A helical minibinder against a cyanobacterial transglycosylase-like protein

The starting design is a 94-residue minibinder that lays its first helix against a tRNA-guanine(15) transglycosylase-like domain-containing protein from Cyanophyceae. Every verdict on binding below comes from a prediction, and the structures too are computed rather than measured.

Target: MSTPPPECLHYQDDLNIPFVHIGNYLERHINVVKKNQKLLMKPWIALGGIVPNLLRAPQAISHSRILENLLHFCQEFKNQKLHVFGIGGTATLHIAALLGIHSVDSSGWRNRAARGLIQLPGTGERVIADLGNWRGRRLSEDEFNQLKNCPCPACRQHGVEGLKASGVVGFSNRATHNLWVLLEEARLIEEHLLARTYKDWYKEHLDNTMYRPLIDRLVETSLSQYAGAIDSRLISLSNCLES

Starting binder: SEREKKRESEFIFFIYLLIIEFIKSKKEAEEFVKSLSEEQKKGFLKLIDLYEKNPDEFKKIVKKYLGLDFSLKDPDEYVKKNKKKAKILFSLLS

Structure prediction before any mutation:
Amino acid sequence: MSTPPPECLHYQDDLNIPFVHIGNYLERHINVVKKNQKLLMKPWIALGGIVPNLLRAPQAISHSRILENLLHFCQEFKNQKLHVFGIGGTATLHIAALLGIHSVDSSGWRNRAARGLIQLPGTGERVIADLGNWRGRRLSEDEFNQLKNCPCPACRQHGVEGLKASGVVGFSNRATHNLWVLLEEARLIEEHLLARTYKDWYKEHLDNTMYRPLIDRLVETSLSQYAGAIDSRLISLSNCLES
Amino acid sequence: SEREKKRESEFIFFIYLLIIEFIKSKKEAEEFVKSLSEEQKKGFLKLIDLYEKNPDEFKKIVKKYLGLDFSLKDPDEYVKKNKKKAKILFSLLS
Repeated sequence: MSTPPPECLHYQDDLNIPFVHIGNYLERHINVVKKNQKLLMKPWIALGGIVPNLLRAPQAISHSRILENLLHFCQEFKNQKLHVFGIGGTATLHIAALLGIHSVDSSGWRNRAARGLIQLPGTGERVIADLGNWRGRRLSEDEFNQLKNCPCPACRQHGVEGLKASGVVGFSNRATHNLWVLLEEARLIEEHLLARTYKDWYKEHLDNTMYRPLIDRLVETSLSQYAGAIDSRLISLSNCLES
Repeated sequence: SEREKKRESEFIFFIYLLIIEFIKSKKEAEEFVKSLSEEQKKGFLKLIDLYEKNPDEFKKIVKKYLGLDFSLKDPDEYVKKNKKKAKILFSLLS
């Protein structure tokens, strides 16, 4: 271990919040923040590094360690509002919601759109436009049939064929679709958590995601017992805090 | 309902705001405008008119949606960066 711990007090001027990275140095980062009264007085704290670890990048930690890190982070900063960078998949939103995370962000919905990918409820992304990139999952027949009924403004106007288009038109349609699906996923998660029906709903909804075992563990550790404890505005993407 | 209409209008506003950033040429702007329905054209015109006539209200709405994509870290910088593209789109819609 020749690399010194990364600077945990990343300060983004436009957010004005302290920033902590998930990983092997998390406890040191937490301690630095907790020893600084000015940082503890800030209403928000941010956590980064989640998406590379969930995608099993070269320095990725196991999902079990990710869960331990997330629970530890949320407990240590339970009196502050929590923002998590990089959560933008339809399945990974469930992780943020079950932890009581107040805010998330991602540019992944538009980056996927640029690559010819669309997002689906409760699962992940699929290749739909052949832009010279043929890596990724393709739609199953059932998924295609569900997509034909998508109510987003782009799919209502142009159907599934609009998602396959090249150029700015196709990008616009896929980006519109991806963001709509993410916001609808956030709304559904909120609805079921507030109604205390999440445990009855999520298993079928998340039947086709690699994150299901992690979500099962989060449900088991009982954040879902906080009926009404998760503010629905706080699990939507990050600028809905003022509703 | 009025509340549902407002939500969809705000969603469309946000999508147009982000798509402006990815238009790279006048030809792409023309293709994008041609693909819009009449309702979508009206929504886009409202966005451009707001930008031109009431930039403070435009910035307020941009700030509301900024956190959906933290790469848009500064609403003033976003508005300044996209001013030329918005004017090109306005001329194509008028």

Along that helix, binder Phe11, Phe14, Ile15, Leu18, Ile19 and Phe22 cover a largely hydrophobic patch that includes target Trp109, Phe171, Leu179 and Trp180. Binder Glu8 and Asp69 form salt bridges with target Arg156 and Arg110, respectively. Each candidate is built on the best design so far, the incumbent, and compared with it.

Once leucine stands in place of binder Gln40 and tyrosine in place of Phe70, the predicted grip is far looser than the incumbent's. Gln40 grazed target Pro153 and Gln157, while Phe70 rested on target His83. No reliable pose emerges, so neither substitution can be singled out.

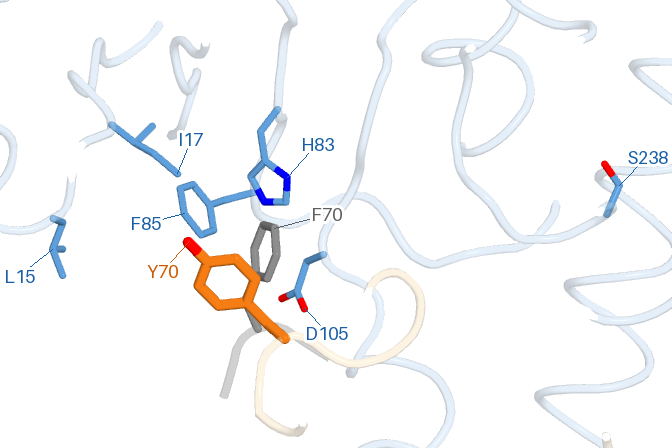
Tyrosine in place of Phe70 near target Ile17 and His83, with the old side chain gray, the new one orange and target residues blue. Here and below, any dashes link polar atoms that lie close in one sampled model; the discussion ignores those that don't recur across predictions.

With arginine in place of binder Glu8 and tyrosine in place of Lys73, the target is predicted to be bound far worse. Lys73 had no lasting contact, but Glu8 paired with target Arg156. Repulsion between arginines is plausible, though the model finds no dependable pose to show it.

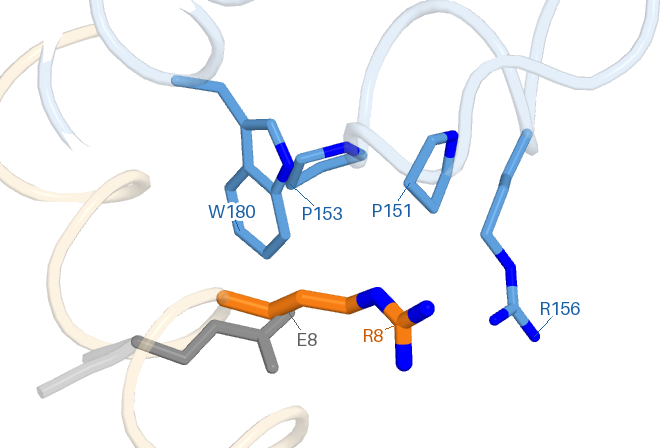
Arginine in place of Glu8 near target Pro153 and Arg156.

Arginine in place of both binder Glu31 and Lys64 weakens the predicted interaction. The originals only brushed the target, Glu31 at Val169 and Lys64 at Asn239 and Cys240. The pose becomes uncertain, which such light contacts do not explain.

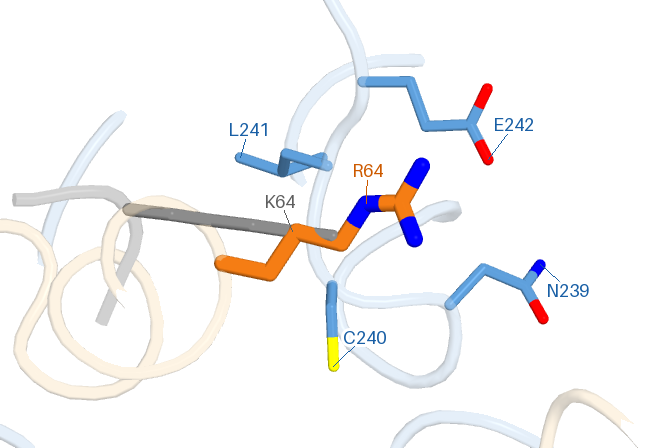
Arginine in place of Lys64 near target Asn239 and Cys240.

For tyrosine in place of binder Ser37 and tryptophan in place of Ser71, the computed change in binding is a decrease. Ser37 skimmed target Gln157, and Ser71 hydrogen-bonded to target Arg110. Large rings may crowd these loop positions, but no trustworthy pose is available.

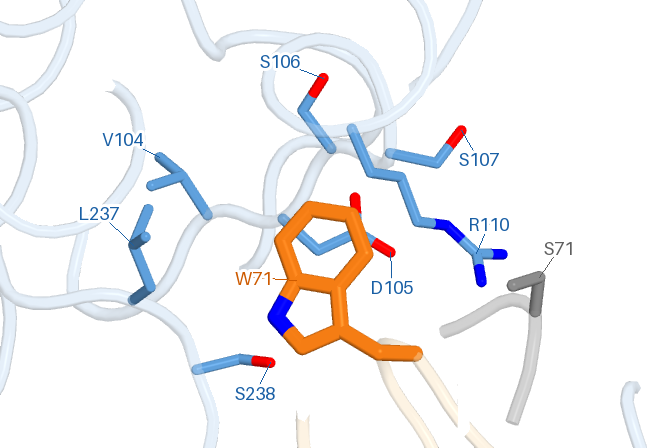
Tryptophan in place of Ser71, overlaid on the earlier pose near target Ser106 and Arg110.

The expected consequence of alanine in place of binder Leu18 is greatly weakened binding. Leucine lay against target Trp109, and trimming it to a methyl group may leave a gap. The candidate has no settled pose.

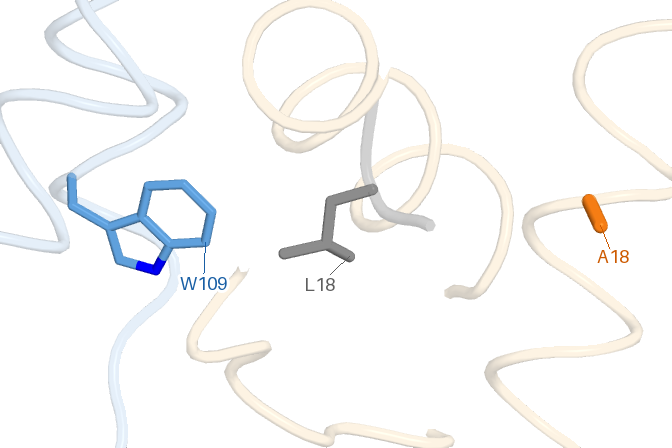
Alanine in place of Leu18, overlaid on the earlier pose beside target Trp109.

Once alanine in place of binder Leu18 is combined with histidine in place of Asp69, the binder is predicted to grip more tightly. The pose shifts, and Ala18 meets both Trp109 and Arg110 of the target. His69 makes no stable contact, giving up the salt bridge to Arg110, and binder Glu8 loses its bridge as well. Since alanine alone fared badly, histidine makes the difference here, perhaps by permitting a seating that suits the smaller residue. Both substitutions enter the incumbent.

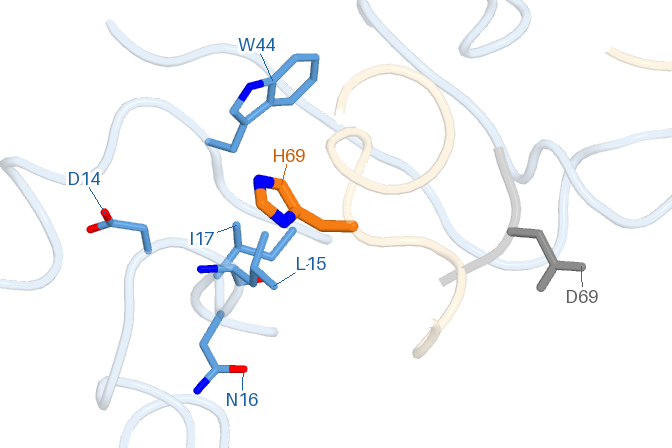
Histidine in place of Asp69 near target Asn16 and Ile17, with the old binder overlaid on the new pose.

With phenylalanine in place of binder Glu10 and tryptophan in place of Leu47, the target is modelled as bound far worse. Neither position holds a target contact before or after. The binder moves, regaining its Glu8 salt bridge but lifting Glu28 off target Val168. Any harm is probably indirect, perhaps through the binder's own packing.

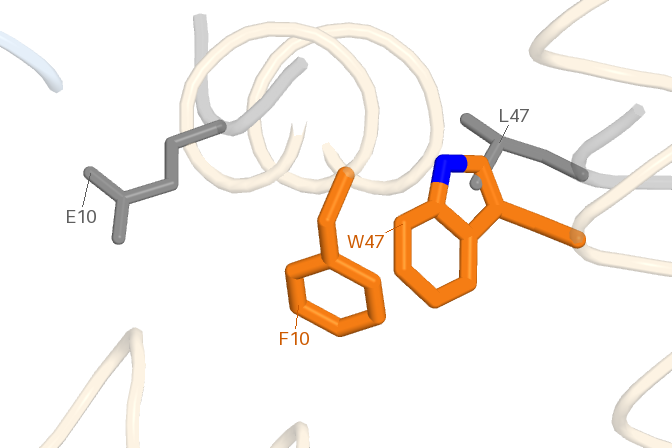
Phenylalanine in place of Glu10 and tryptophan in place of Leu47, with the old binder overlaid on the new pose and no target residue close enough to draw.

Leucine in place of binder Ile19, with alanine in place of Glu57, greatly weakens the predicted interaction. Position 57 stays clear of the target. Leu19 keeps isoleucine's contacts with target Phe171 and Ser172 and adds Arg110, but the pose shifts, and binder Phe22 and Phe32 leave target Val168. That loss may matter, although the two substitutions cannot be separated.

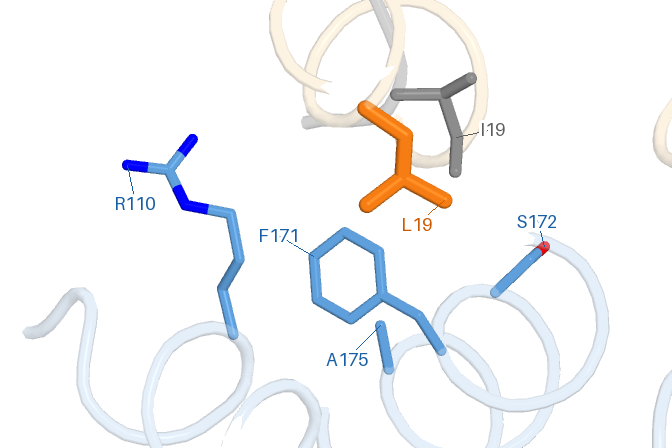
Leucine in place of Ile19 near target Arg110, Phe171 and Ser172.

For tyrosine in place of binder Phe22, the computed change in binding is an increase. The ring still lies against target Val168 and Phe171 and now reaches Ala114. As the pose adjusts, binder Glu31 meets Val168, and binder Arg7 leaves the like-charged target Arg187. Tyrosine's extra reach plausibly fills this edge of the patch better, and it is carried forward.

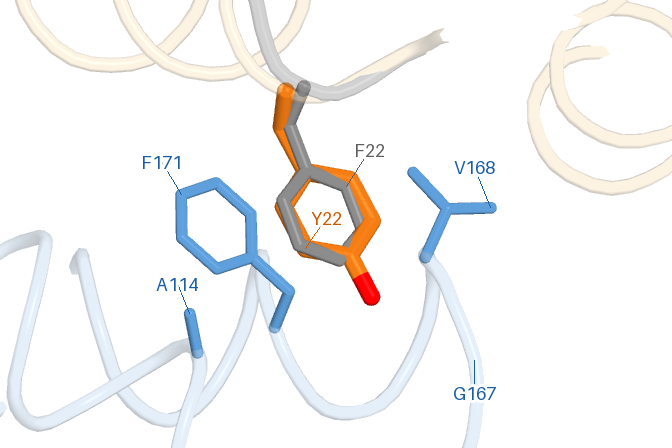
Tyrosine in place of Phe22 near target Ala114, Val168 and Phe171.

The expected consequence of methionine in place of binder Gly67 and aspartate in place of His69 is strengthened binding. Neither old residue had a persistent contact. Met67 just brushes target Cys240, Asp69 restores the salt bridge to target Arg110, and a shift brings binder Leu68 onto target Trp109 and Leu179. Histidine's earlier benefit thus seems to depend on context. The pair shares the credit and joins the incumbent.

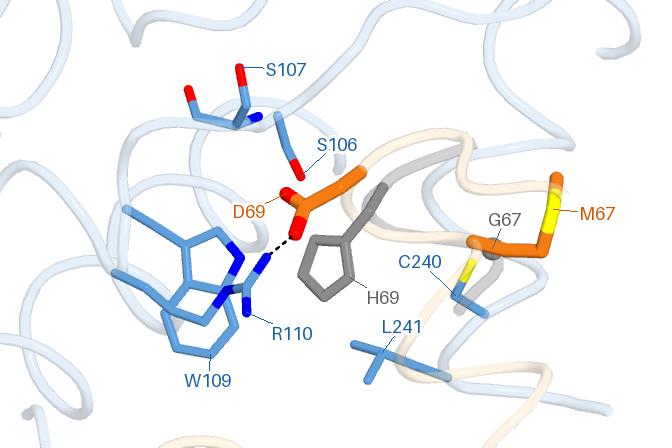
Aspartate in place of His69 and methionine in place of Gly67 near target Arg110 and Cys240.

Once proline is in place of binder Leu68, the predicted grip is far looser. Besides covering target Trp109 and Leu179, leucine hydrogen-bonded through its backbone to target Ser106. Proline lacks an amide hydrogen and distorts helices, which may explain why no reliable pose remains.

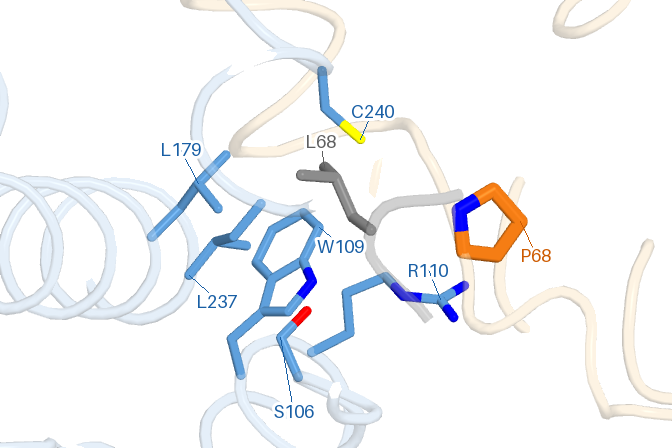
Proline in place of Leu68, overlaid on the earlier pose near target Ser106, Trp109 and Leu179.

With glutamate in place of binder Asp49, the target is predicted to be bound about as well as by the incumbent. Neither acid engages the target and the charge is unchanged, so little effect is unsurprising. The incumbent keeps aspartate.

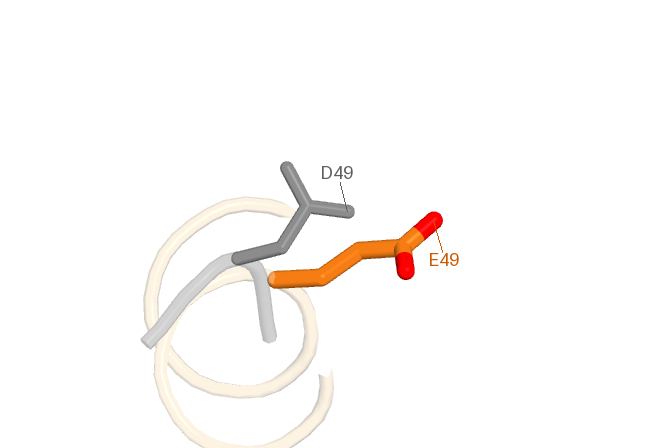
Glutamate in place of Asp49, with no target residue close enough to draw.

Asparagine in place of binder Phe14, with tyrosine in place of Met67, greatly weakens the modelled interaction. Phe14 leaned on target Leu179, whereas Met67 hardly reached target Cys240. A polar amide suits the hydrophobic patch poorly, but the pose is unresolved and tyrosine may share the blame.

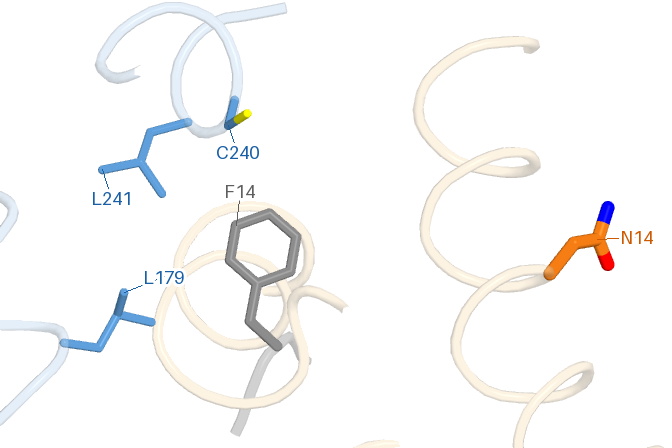
Asparagine in place of Phe14, overlaid on the earlier pose near target Leu179 and Cys240.

For serine in place of binder Tyr65 and histidine in place of Asp69, the computed change in binding is a decrease. Tyrosine lay against target Trp109 and Arg110 and hydrogen-bonded to the latter, while serine holds neither. His69 trades the Arg110 salt bridge for glancing contact with target Asp105 and Ser106. The pose shifts and binder Leu68 leaves Trp109 and Leu179, so several losses probably contribute.

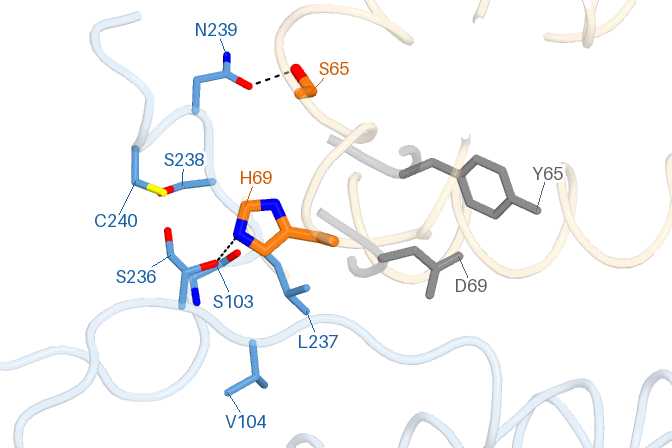
Histidine in place of Asp69 and serine in place of Tyr65 near target Ser103, Val104 and Leu237.

The expected consequence of isoleucine in place of binder Glu21 is greatly weakened binding. Glutamate formed a salt bridge with target Arg110. Isoleucine still touches that arginine but cannot balance its charge, and binder Phe14, Tyr65 and Leu68 each lose a packing contact. Here charge appears to matter more than touch.

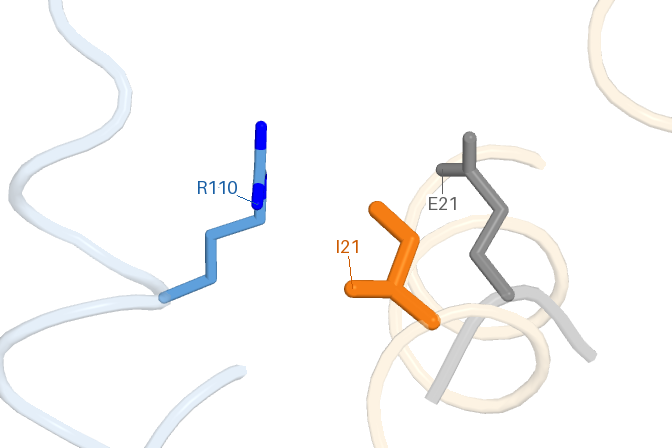
Isoleucine in place of Glu21 beside target Arg110.

Once lysine is in place of binder Tyr65, the predicted grip is looser. The ring's packing against target Trp109 and Arg110 and its hydrogen bond give way to a positive charge near Arg110. Repulsion may contribute, but the serine candidate also fell back, suggesting that tyrosine itself is missed.

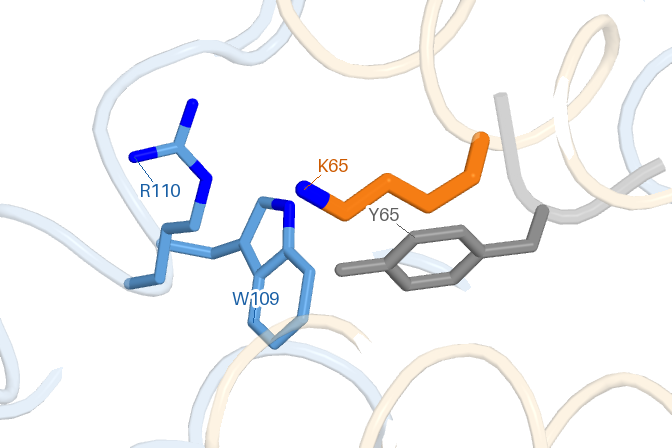
Lysine in place of Tyr65 near target Trp109 and Arg110.

With arginine in place of binder Glu21, the target is predicted to be bound far worse. The salt bridge to target Arg110 becomes a meeting of like charges, and binder Ala18 and Tyr65 lose packing. Since uncharged isoleucine also fared badly, the missing acid is the likely common cause.

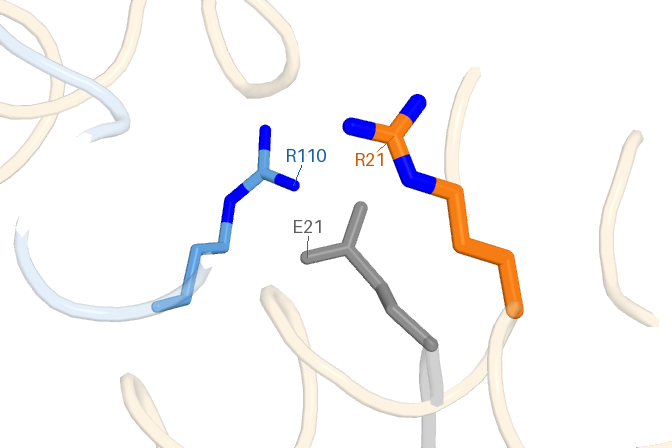
Arginine in place of Glu21 beside target Arg110.

The best design overall carries alanine in place of Leu18, tyrosine in place of Phe22 and methionine in place of Gly67, with Asp69 restored. It is predicted to bind far better than the start, with a confidently modelled interface.

Final binder: SEREKKRESEFIFFIYLAIIEYIKSKKEAEEFVKSLSEEQKKGFLKLIDLYEKNPDEFKKIVKKYLMLDFSLKDPDEYVKKNKKKAKILFSLLS

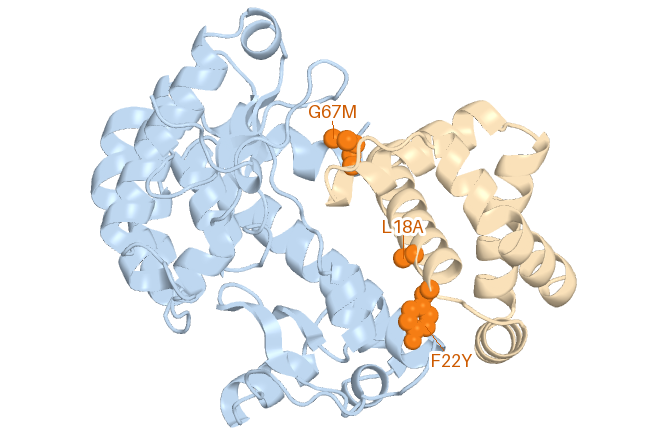
The final complex, with the target pale blue, the binder pale orange and side chains that differ from the start as orange spheres.

The predictions favor a hydrophobic binder face, with Phe11, Phe14, Ile15 and Ile19 spanning target Trp109, Phe171, Leu179 and Trp180, and Tyr22 reaching target Ala114 and Val168. A small residue at binder position 18 fits, but only with accompanying changes. Binder Leu68 supplies both hydrophobic packing and backbone hydrogen bonds to target Ser106, while binder Phe70 rests against target Ile17, Trp44 and His83.

Around target Arg110, they favor an acid at binder position 21, tyrosine at 65 and, in the final setting, aspartate at 69. They disfavor positive charge at 21 or 65, a hydrophobic replacement for Glu21, proline at 68 and, less certainly, a polar residue at 14 or bulky rings added outside the main contact patch.